Biochemist: The target is a bacterial histidine phosphatase family protein: MKTLILVRHAKSSWKDETLSDFDRPLSKRGKKDAPFMGKLLKKNGIKPDLVVASSAIRALETAEVICKEMDFPKEKLIYDKKLYAAGDDDIIRVINSVNDSVENLMIIAHNPGLTDLANMLSDKFIDNIPTAGVVELKFDESWADVRSQCCTFVSFEYPKKYQDK

The starting binder is a nanobody, numbered sequentially along its chain: QVQLQESGGGLVQAGGSLRLSCAASGSIDDISRTGWYRQAPGKQRELLASIFSFGFIKYADSVKDRFTISRDNAKNTVYLQINSLKPEDTAVYYCNSLVEINDDDAALYWGQGTQVTVSS

Co-folded model of the target and the binder:
Amino acid sequence: MKTLILVRHAKSSWKDETLSDFDRPLSKRGKKDAPFMGKLLKKNGIKPDLVVASSAIRALETAEVICKEMDFPKEKLIYDKKLYAAGDDDIIRVINSVNDSVENLMIIAHNPGLTDLANMLSDKFIDNIPTAGVVELKFDESWADVRSQCCTFVSFEYPKKYQDK
Amino acid sequence: QVQLQESGGGLVQAGGSLRLSCAASGSIDDISRTGWYRQAPGKQRELLASIFSFGFIKYADSVKDRFTISRDNAKNTVYLQINSLKPEDTAVYYCNSLVEINDDDAALYWGQGTQVTVSS
Repeated sequence: MKTLILVRHAKSSWKDETLSDFDRPLSKRGKKDAPFMGKLLKKNGIKPDLVVASSAIRALETAEVICKEMDFPKEKLIYDKKLYAAGDDDIIRVINSVNDSVENLMIIAHNPGLTDLANMLSDKFIDNIPTAGVVELKFDESWADVRSQCCTFVSFEYPKKYQDK
Repeated sequence: QVQLQESGGGLVQAGGSLRLSCAASGSIDDISRTGWYRQAPGKQRELLASIFSFGFIKYADSVKDRFTISRDNAKNTVYLQINSLKPEDTAVYYCNSLVEINDDDAALYWGQGTQVTVSS
């Protein structure tokens, strides 16, 4: 049994016109949401064996915060530029290269590719993964065999779900 | 309102070092990023280094081995240590900071600059 955890980076700031898109940092909301989601994932018993994140600053910052909250060692966090602005097929290629000794994989990346991937992998329809949103999927095959409809949907968590109460 | 003030510039011999400071004052909740830039006469402003709210640091390739950015949160001050200075490092050095206002808004502030002059 393998678990795939898909995470969209937390909200970024558009207010610094001197920065490229790649370098946009988290906003204040994103800096609140990322640690909240990290704590939620830890409380829910999520323990990744491998974390692969886009190297864009907003995804990098999300990954470092979430990993800190989950006690995942920062040194084992992998940044992969192929995840920046990646479509679902590019994200699948990253997943297909993961060693089968990994049971719990976390991917931190971008929309629309991440939402498209979640919809491709299981029969659960998700209209949009919001920033800092997390989709958990399970399957019982090799990472190399991850493909359309190979996964069972487990859960969909996001910050707003806990803020409007 | 927020104000940024650079300091620590001056005249230095080639091979020398300076520590520049970017001190933030005013109503500051949080800072998402501080960047250091320089501009020589007749040239475009050049990004040198950035420090982000969770401690990630990025350098321009041109200065990666000679410059070090650091932060003292208690003083709301970001430093740029500039070592092994060369005459081509002569410029006005500026900082900017992206300061958070609320969950959905932020503003970018610039300092007035500090002159660094490297003599041969």

All structures and effects here come from computational prediction and may not reflect real binding.

Does L98K/N102D reduce binding to the target?

Structural biologist: Yes, it is predicted to, and no reliable pose emerges. In the parent's CDR3, Leu98 rests against target Lys15 and Asp16, while Asn102 only grazes target Lys28. A lysine at 98 could be repelled by Lys15, though either substitution may be responsible.

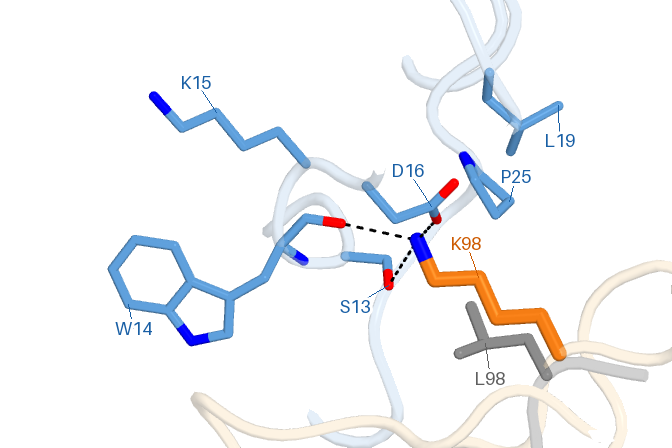
L98K near target Lys15 and Asp16, with the old side chain gray, the new one orange and target residues blue. Here and below, any dashes link polar atoms that lie close in one sampled model; the description keeps to bonds found in a majority of the models.

Biochemist: Describe the change in predicted affinity with D103W/A106S.

Structural biologist: It falls, and the placement becomes uncertain. The parent's Asp103 forms a salt bridge with target Lys32 and a backbone hydrogen bond with Arg29, both helical residues. Tryptophan replaces that charge with bulk, while serine adds polarity where binder Ala106 touches target Lys15. Either might disturb CDR3.

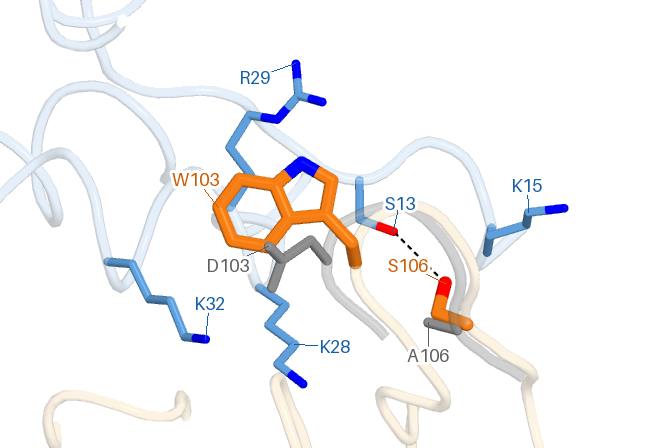
D103W/A106S with target Lys15, Arg29 and Lys32.

Biochemist: How does F52Y/L98I change affinity?

Structural biologist: It is predicted to lower it. In CDR2, Tyr52 keeps the phenylalanine's contacts with target Pro25 and Ile57 and adds a hydrogen bond to the Asp23 backbone. Binder Ile98 trades target Lys15 for Pro25. Other hydrogen bonds appear, but binder Asp104 and Asp105 lose their salt bridges and Asp103 its backbone bond, which may outweigh the gains.

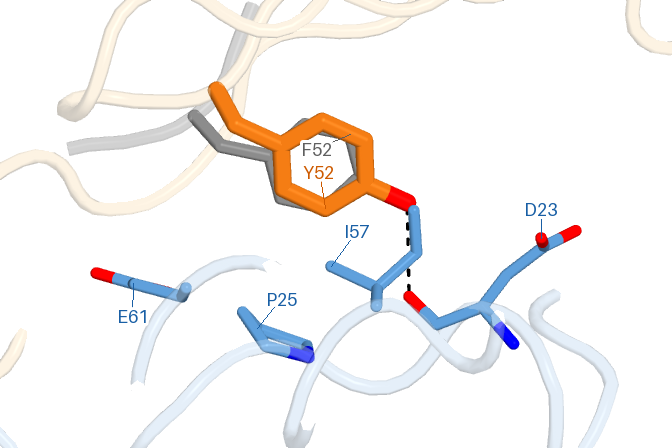
F52Y with target Asp23, Pro25 and Ile57.

Biochemist: Where does F56L/N102P stand relative to the parent?

Structural biologist: Far behind in predicted binding, with no dependable pose. The parent's Phe56, in CDR2, covers hydrophobic Ile57 and Leu60 on a target helix. Leucine keeps that character in a different shape, while proline restricts the CDR3 backbone. I can't separate their effects.

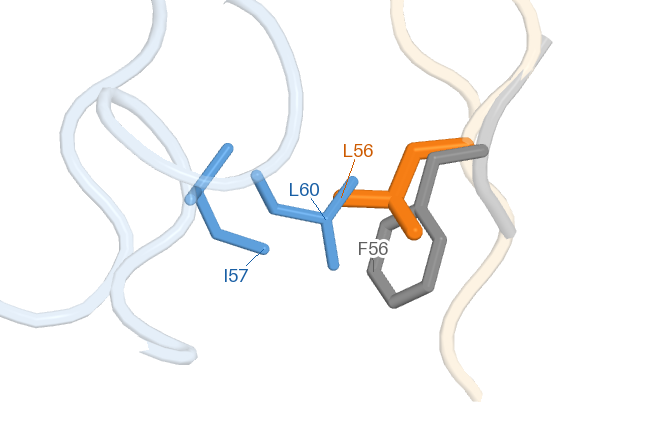
F56L laid onto the parent's pose, beside target Ile57 and Leu60.

Biochemist: Does R33Q/L108I favour or disfavour binding?

Structural biologist: It strongly disfavours it in the prediction, leaving the complex poorly defined. The parent's Arg33, in CDR1, pairs with Asp16 and lies against Leu19 in a target loop, and its Leu108 also touches Asp16. Glutamine cannot form that salt bridge, a plausible cost, though isoleucine's different branching may contribute.

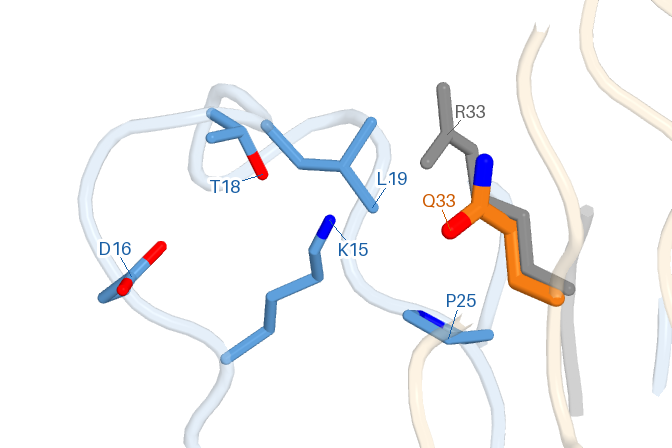
R33Q with target Asp16 and Leu19.

Biochemist: Should S32T/F54L bind worse than the parent?

Structural biologist: Yes, it is expected to bind far worse, and it finds no convincing pose. The parent's Ser32 sits against target Pro25 and hydrogen bonds to Lys31 and the Leu26 backbone. Its Phe54 spans target Lys31, Glu61 and Val65. Threonine's extra methyl may crowd the first site, or leucine may underfill the second.

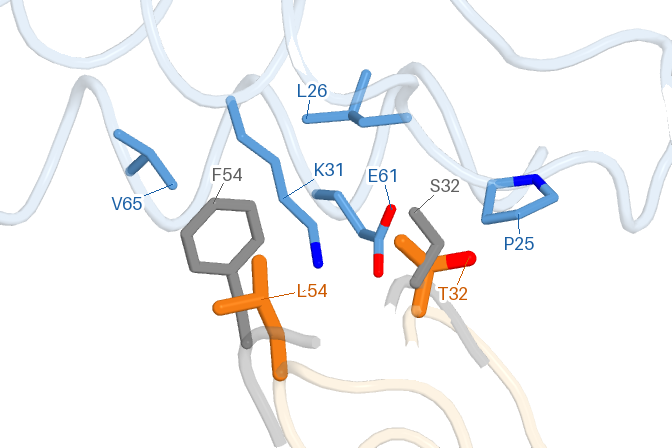
S32T/F54L with target Pro25, Leu26, Lys31, Glu61 and Val65.

Biochemist: Does D104E/A106S weaken binding?

Structural biologist: Yes, sharply in the prediction, with no trustworthy pose. The parent's Asp104 forms a salt bridge with target Arg29, and glutamate keeps the charge but extends its reach. That could spoil the geometry, but so could serine at the binder's contact with target Lys15. Neither is seen alone.

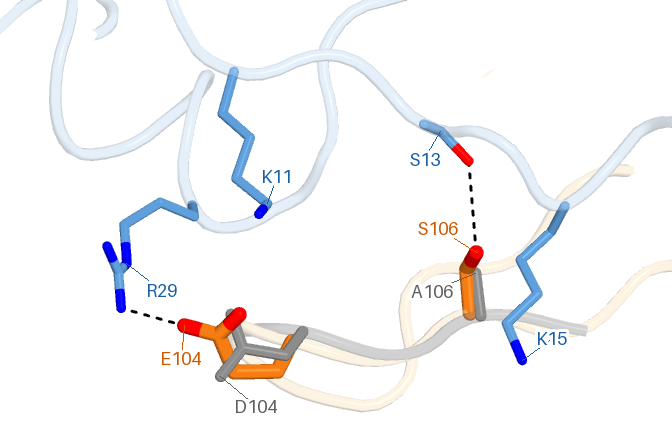
D104E/A106S with target Lys15 and Arg29.

Biochemist: What happens to predicted affinity with F56I/K58R?

Structural biologist: It rises. Binder residue 56 shifts from target Ile57 and Leu60 to Leu60, Glu61 and Glu64. Binder Arg58 keeps the lysine's salt bridge with target Asp23, lies against Phe22 and Ile57, and hydrogen bonds to the Ser55 backbone. Together they seem to cover more of this surface, although neither can take the credit alone. This variant becomes the parent.

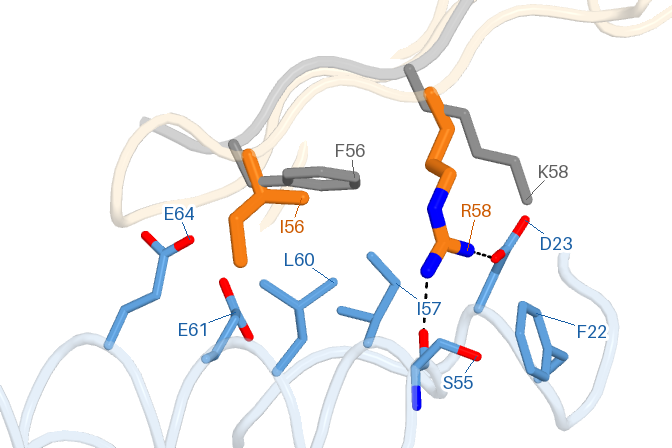
F56I/K58R with target Phe22, Asp23, Ser55, Ile57, Leu60, Glu61 and Glu64.

Biochemist: How does E100H/D105I affect affinity?

Structural biologist: It is predicted to lower it greatly. Binder His100 still touches target Lys28 but loses the glutamate's Ser27 contact and its hydrogen bond to the Lys28 backbone. Binder Ile105 gives up the salt bridge to target Lys15 and finds no steady partner. Binder Asp103 gains a bridge to Lys28, but Leu98 and Ala106 each lose a contact, suggesting a looser hold on the target's Lys15 loop.

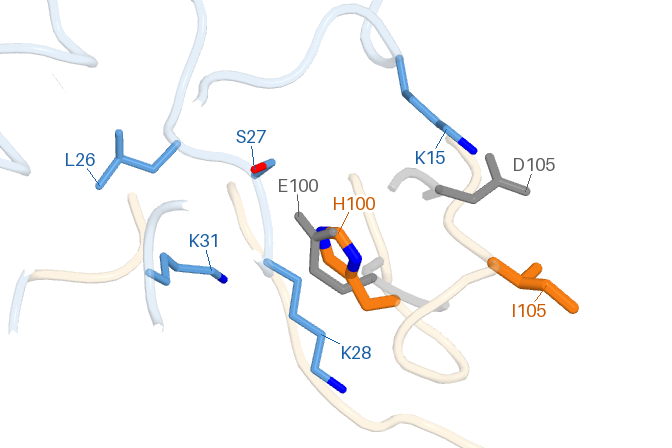
E100H/D105I with target Lys15, Ser27 and Lys28.

Biochemist: Where does E100S stand against the parent?

Structural biologist: Ahead in predicted binding, so it becomes the parent. Like histidine, Ser100 touches target Lys28 without the glutamate's Ser27 contact or hydrogen bond. The contacts don't explain the gain, though a small side chain may simply fit more easily. It also suggests that losing those two contacts is not what hurts E100H/D105I.

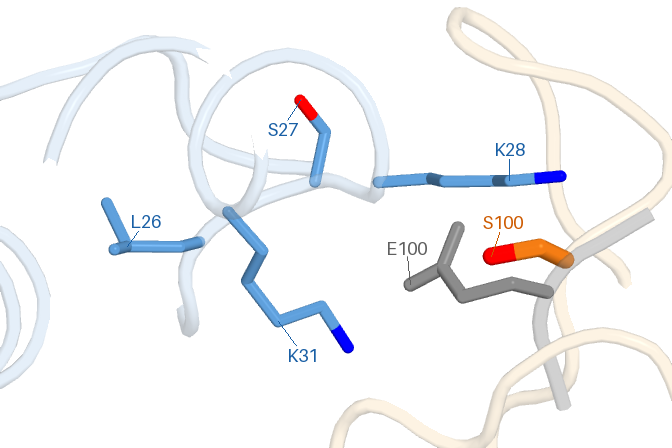
E100S with target Ser27 and Lys28.

Biochemist: Comment on whether L108G favours binding.

Structural biologist: The prediction is that it disfavours it. Binder Leu108 rests on target Asp16, which glycine hardly reaches. Some contacts appear elsewhere, but binder Arg33 loses its salt bridge to Asp16, Ser32 its bond to Leu26, and Leu98 its contact with Lys15. The leucine may therefore support the surrounding interface.

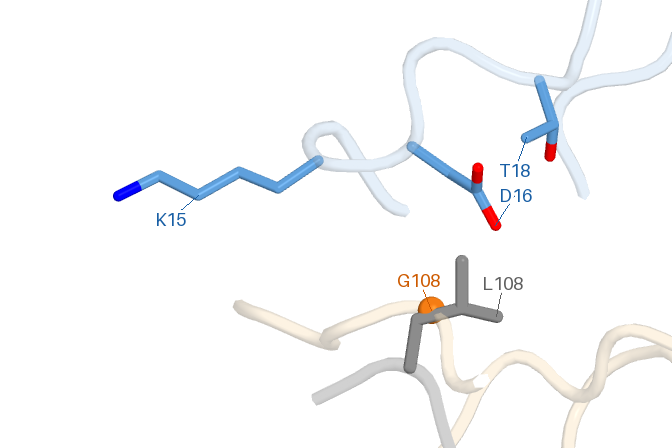
L108G with target Lys15, Asp16 and Thr18.

Biochemist: Should I56F/A106V bind worse than the parent?

Structural biologist: Yes, far worse as modelled, and its position is unresolved. It replaces the binder isoleucine lying on target Leu60, Glu61 and Glu64, and enlarges the alanine against target Lys15. The starting design accommodates Phe56, so I suspect crowding by valine, although phenylalanine may sit less well beside binder Arg58.

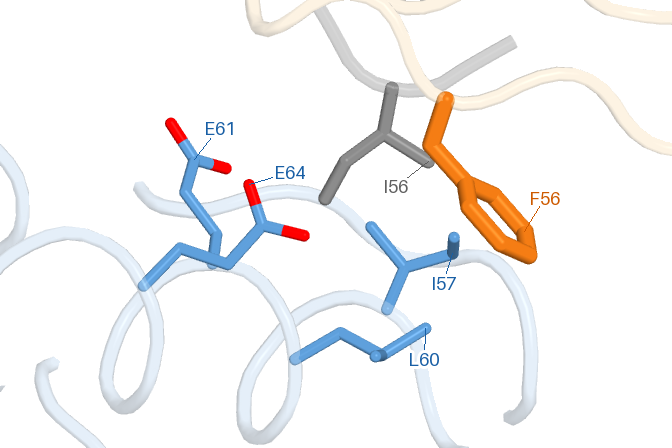
I56F with target Ile57, Leu60, Glu61 and Glu64.

Biochemist: Does D103N reduce binding?

Structural biologist: No, predicted binding holds about level, and the parent stays. Binder Asn103 keeps the backbone bond to target Arg29 and the packing against Arg29 and Lys32, while a hydrogen bond to Lys32 replaces the salt bridge. The charge appears dispensable, so its loss alone probably doesn't explain D103W/A106S.

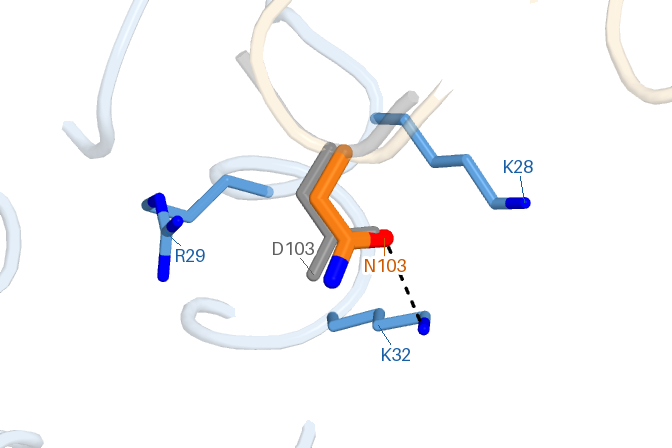
D103N with target Lys28, Arg29 and Lys32.

Biochemist: Describe what I56M/R58M does to predicted affinity.

Structural biologist: It falls steeply, with no credible pose. The parent's Ile56 lies along the target helix at Leu60. Its Arg58 now shows only the contact with target Ile57, so the earlier polar bonds are doubtful. Two flexible methionines may fit this surface poorly, and the charge near target Asp23 is gone.

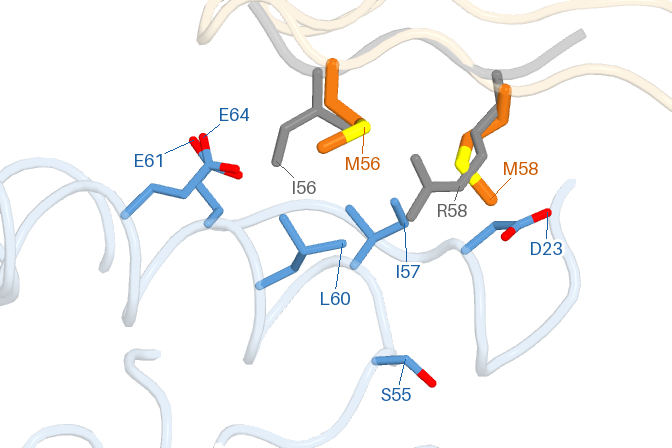
I56M/R58M with target Asp23, Ile57, Leu60, Glu61 and Glu64.

Biochemist: How does S32K change affinity?

Structural biologist: It is predicted to lower it drastically, and the binder has no settled placement. The parent's Ser32 tucks against target Pro25, bonding to Lys31 and the Leu26 backbone. Lysine removes that hydroxyl and probably brings both crowding and repulsion from Lys31.

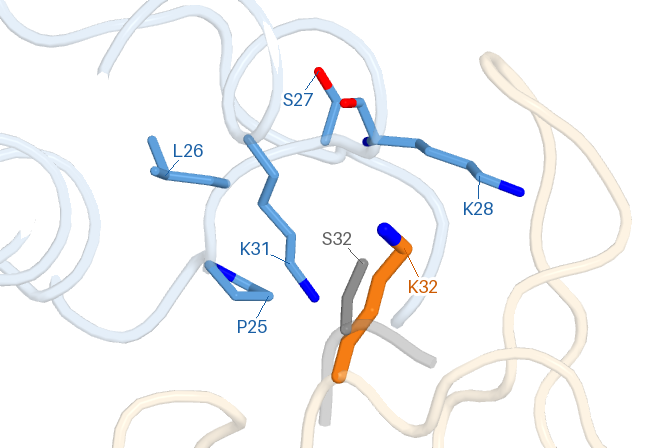
S32K with target Pro25, Leu26 and Lys31.

Biochemist: Which design is best overall?

Structural biologist: The one carrying F56I/K58R/E100S, which has a confidently modelled interface and is predicted to bind far better than the starting design. Its sequence is: QVQLQESGGGLVQAGGSLRLSCAASGSIDDISRTGWYRQAPGKQRELLASIFSFGIIRYADSVKDRFTISRDNAKNTVYLQINSLKPEDTAVYYCNSLVSINDDDAALYWGQGTQVTVSS

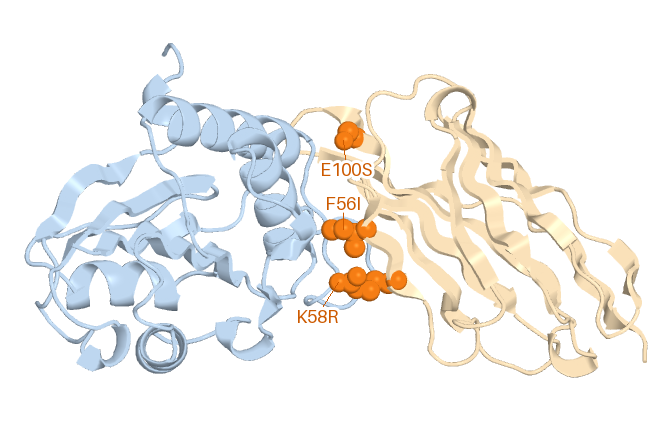
The final complex, with the target pale blue, the binder pale orange and side chains that differ from the start as orange spheres.

Biochemist: What does this target want from a binder?

Structural biologist: The predictions favour acidic side chains facing its basic surface: binder Asp29, Asp30, Asp104 and Asp105 pair with target Lys28, Lys31, Arg29 and Lys15, respectively, though none is varied alone. Binder position 103 accepts aspartate or asparagine, and Arg33 supplies a positive partner for target Asp16.

In CDR2, the favoured design places aromatic Phe52 and Phe54, plus Ile56 and Arg58 as a pair, across target Pro25 and the helix from Ile57 to Val65. Binder Leu98 and Leu108 cover the target's Lys15 and Asp16, while framework Tyr37 and Trp110 meet target Thr18.

The clearest single-position preferences in the binder are serine at 32 and 100 and leucine at 108. The predictions argue against lysine at 32 and glycine at 108 and, less certainly because those substitutions come in pairs, against enlarging Ala106 or putting a hydrophobic residue in place of Asp105.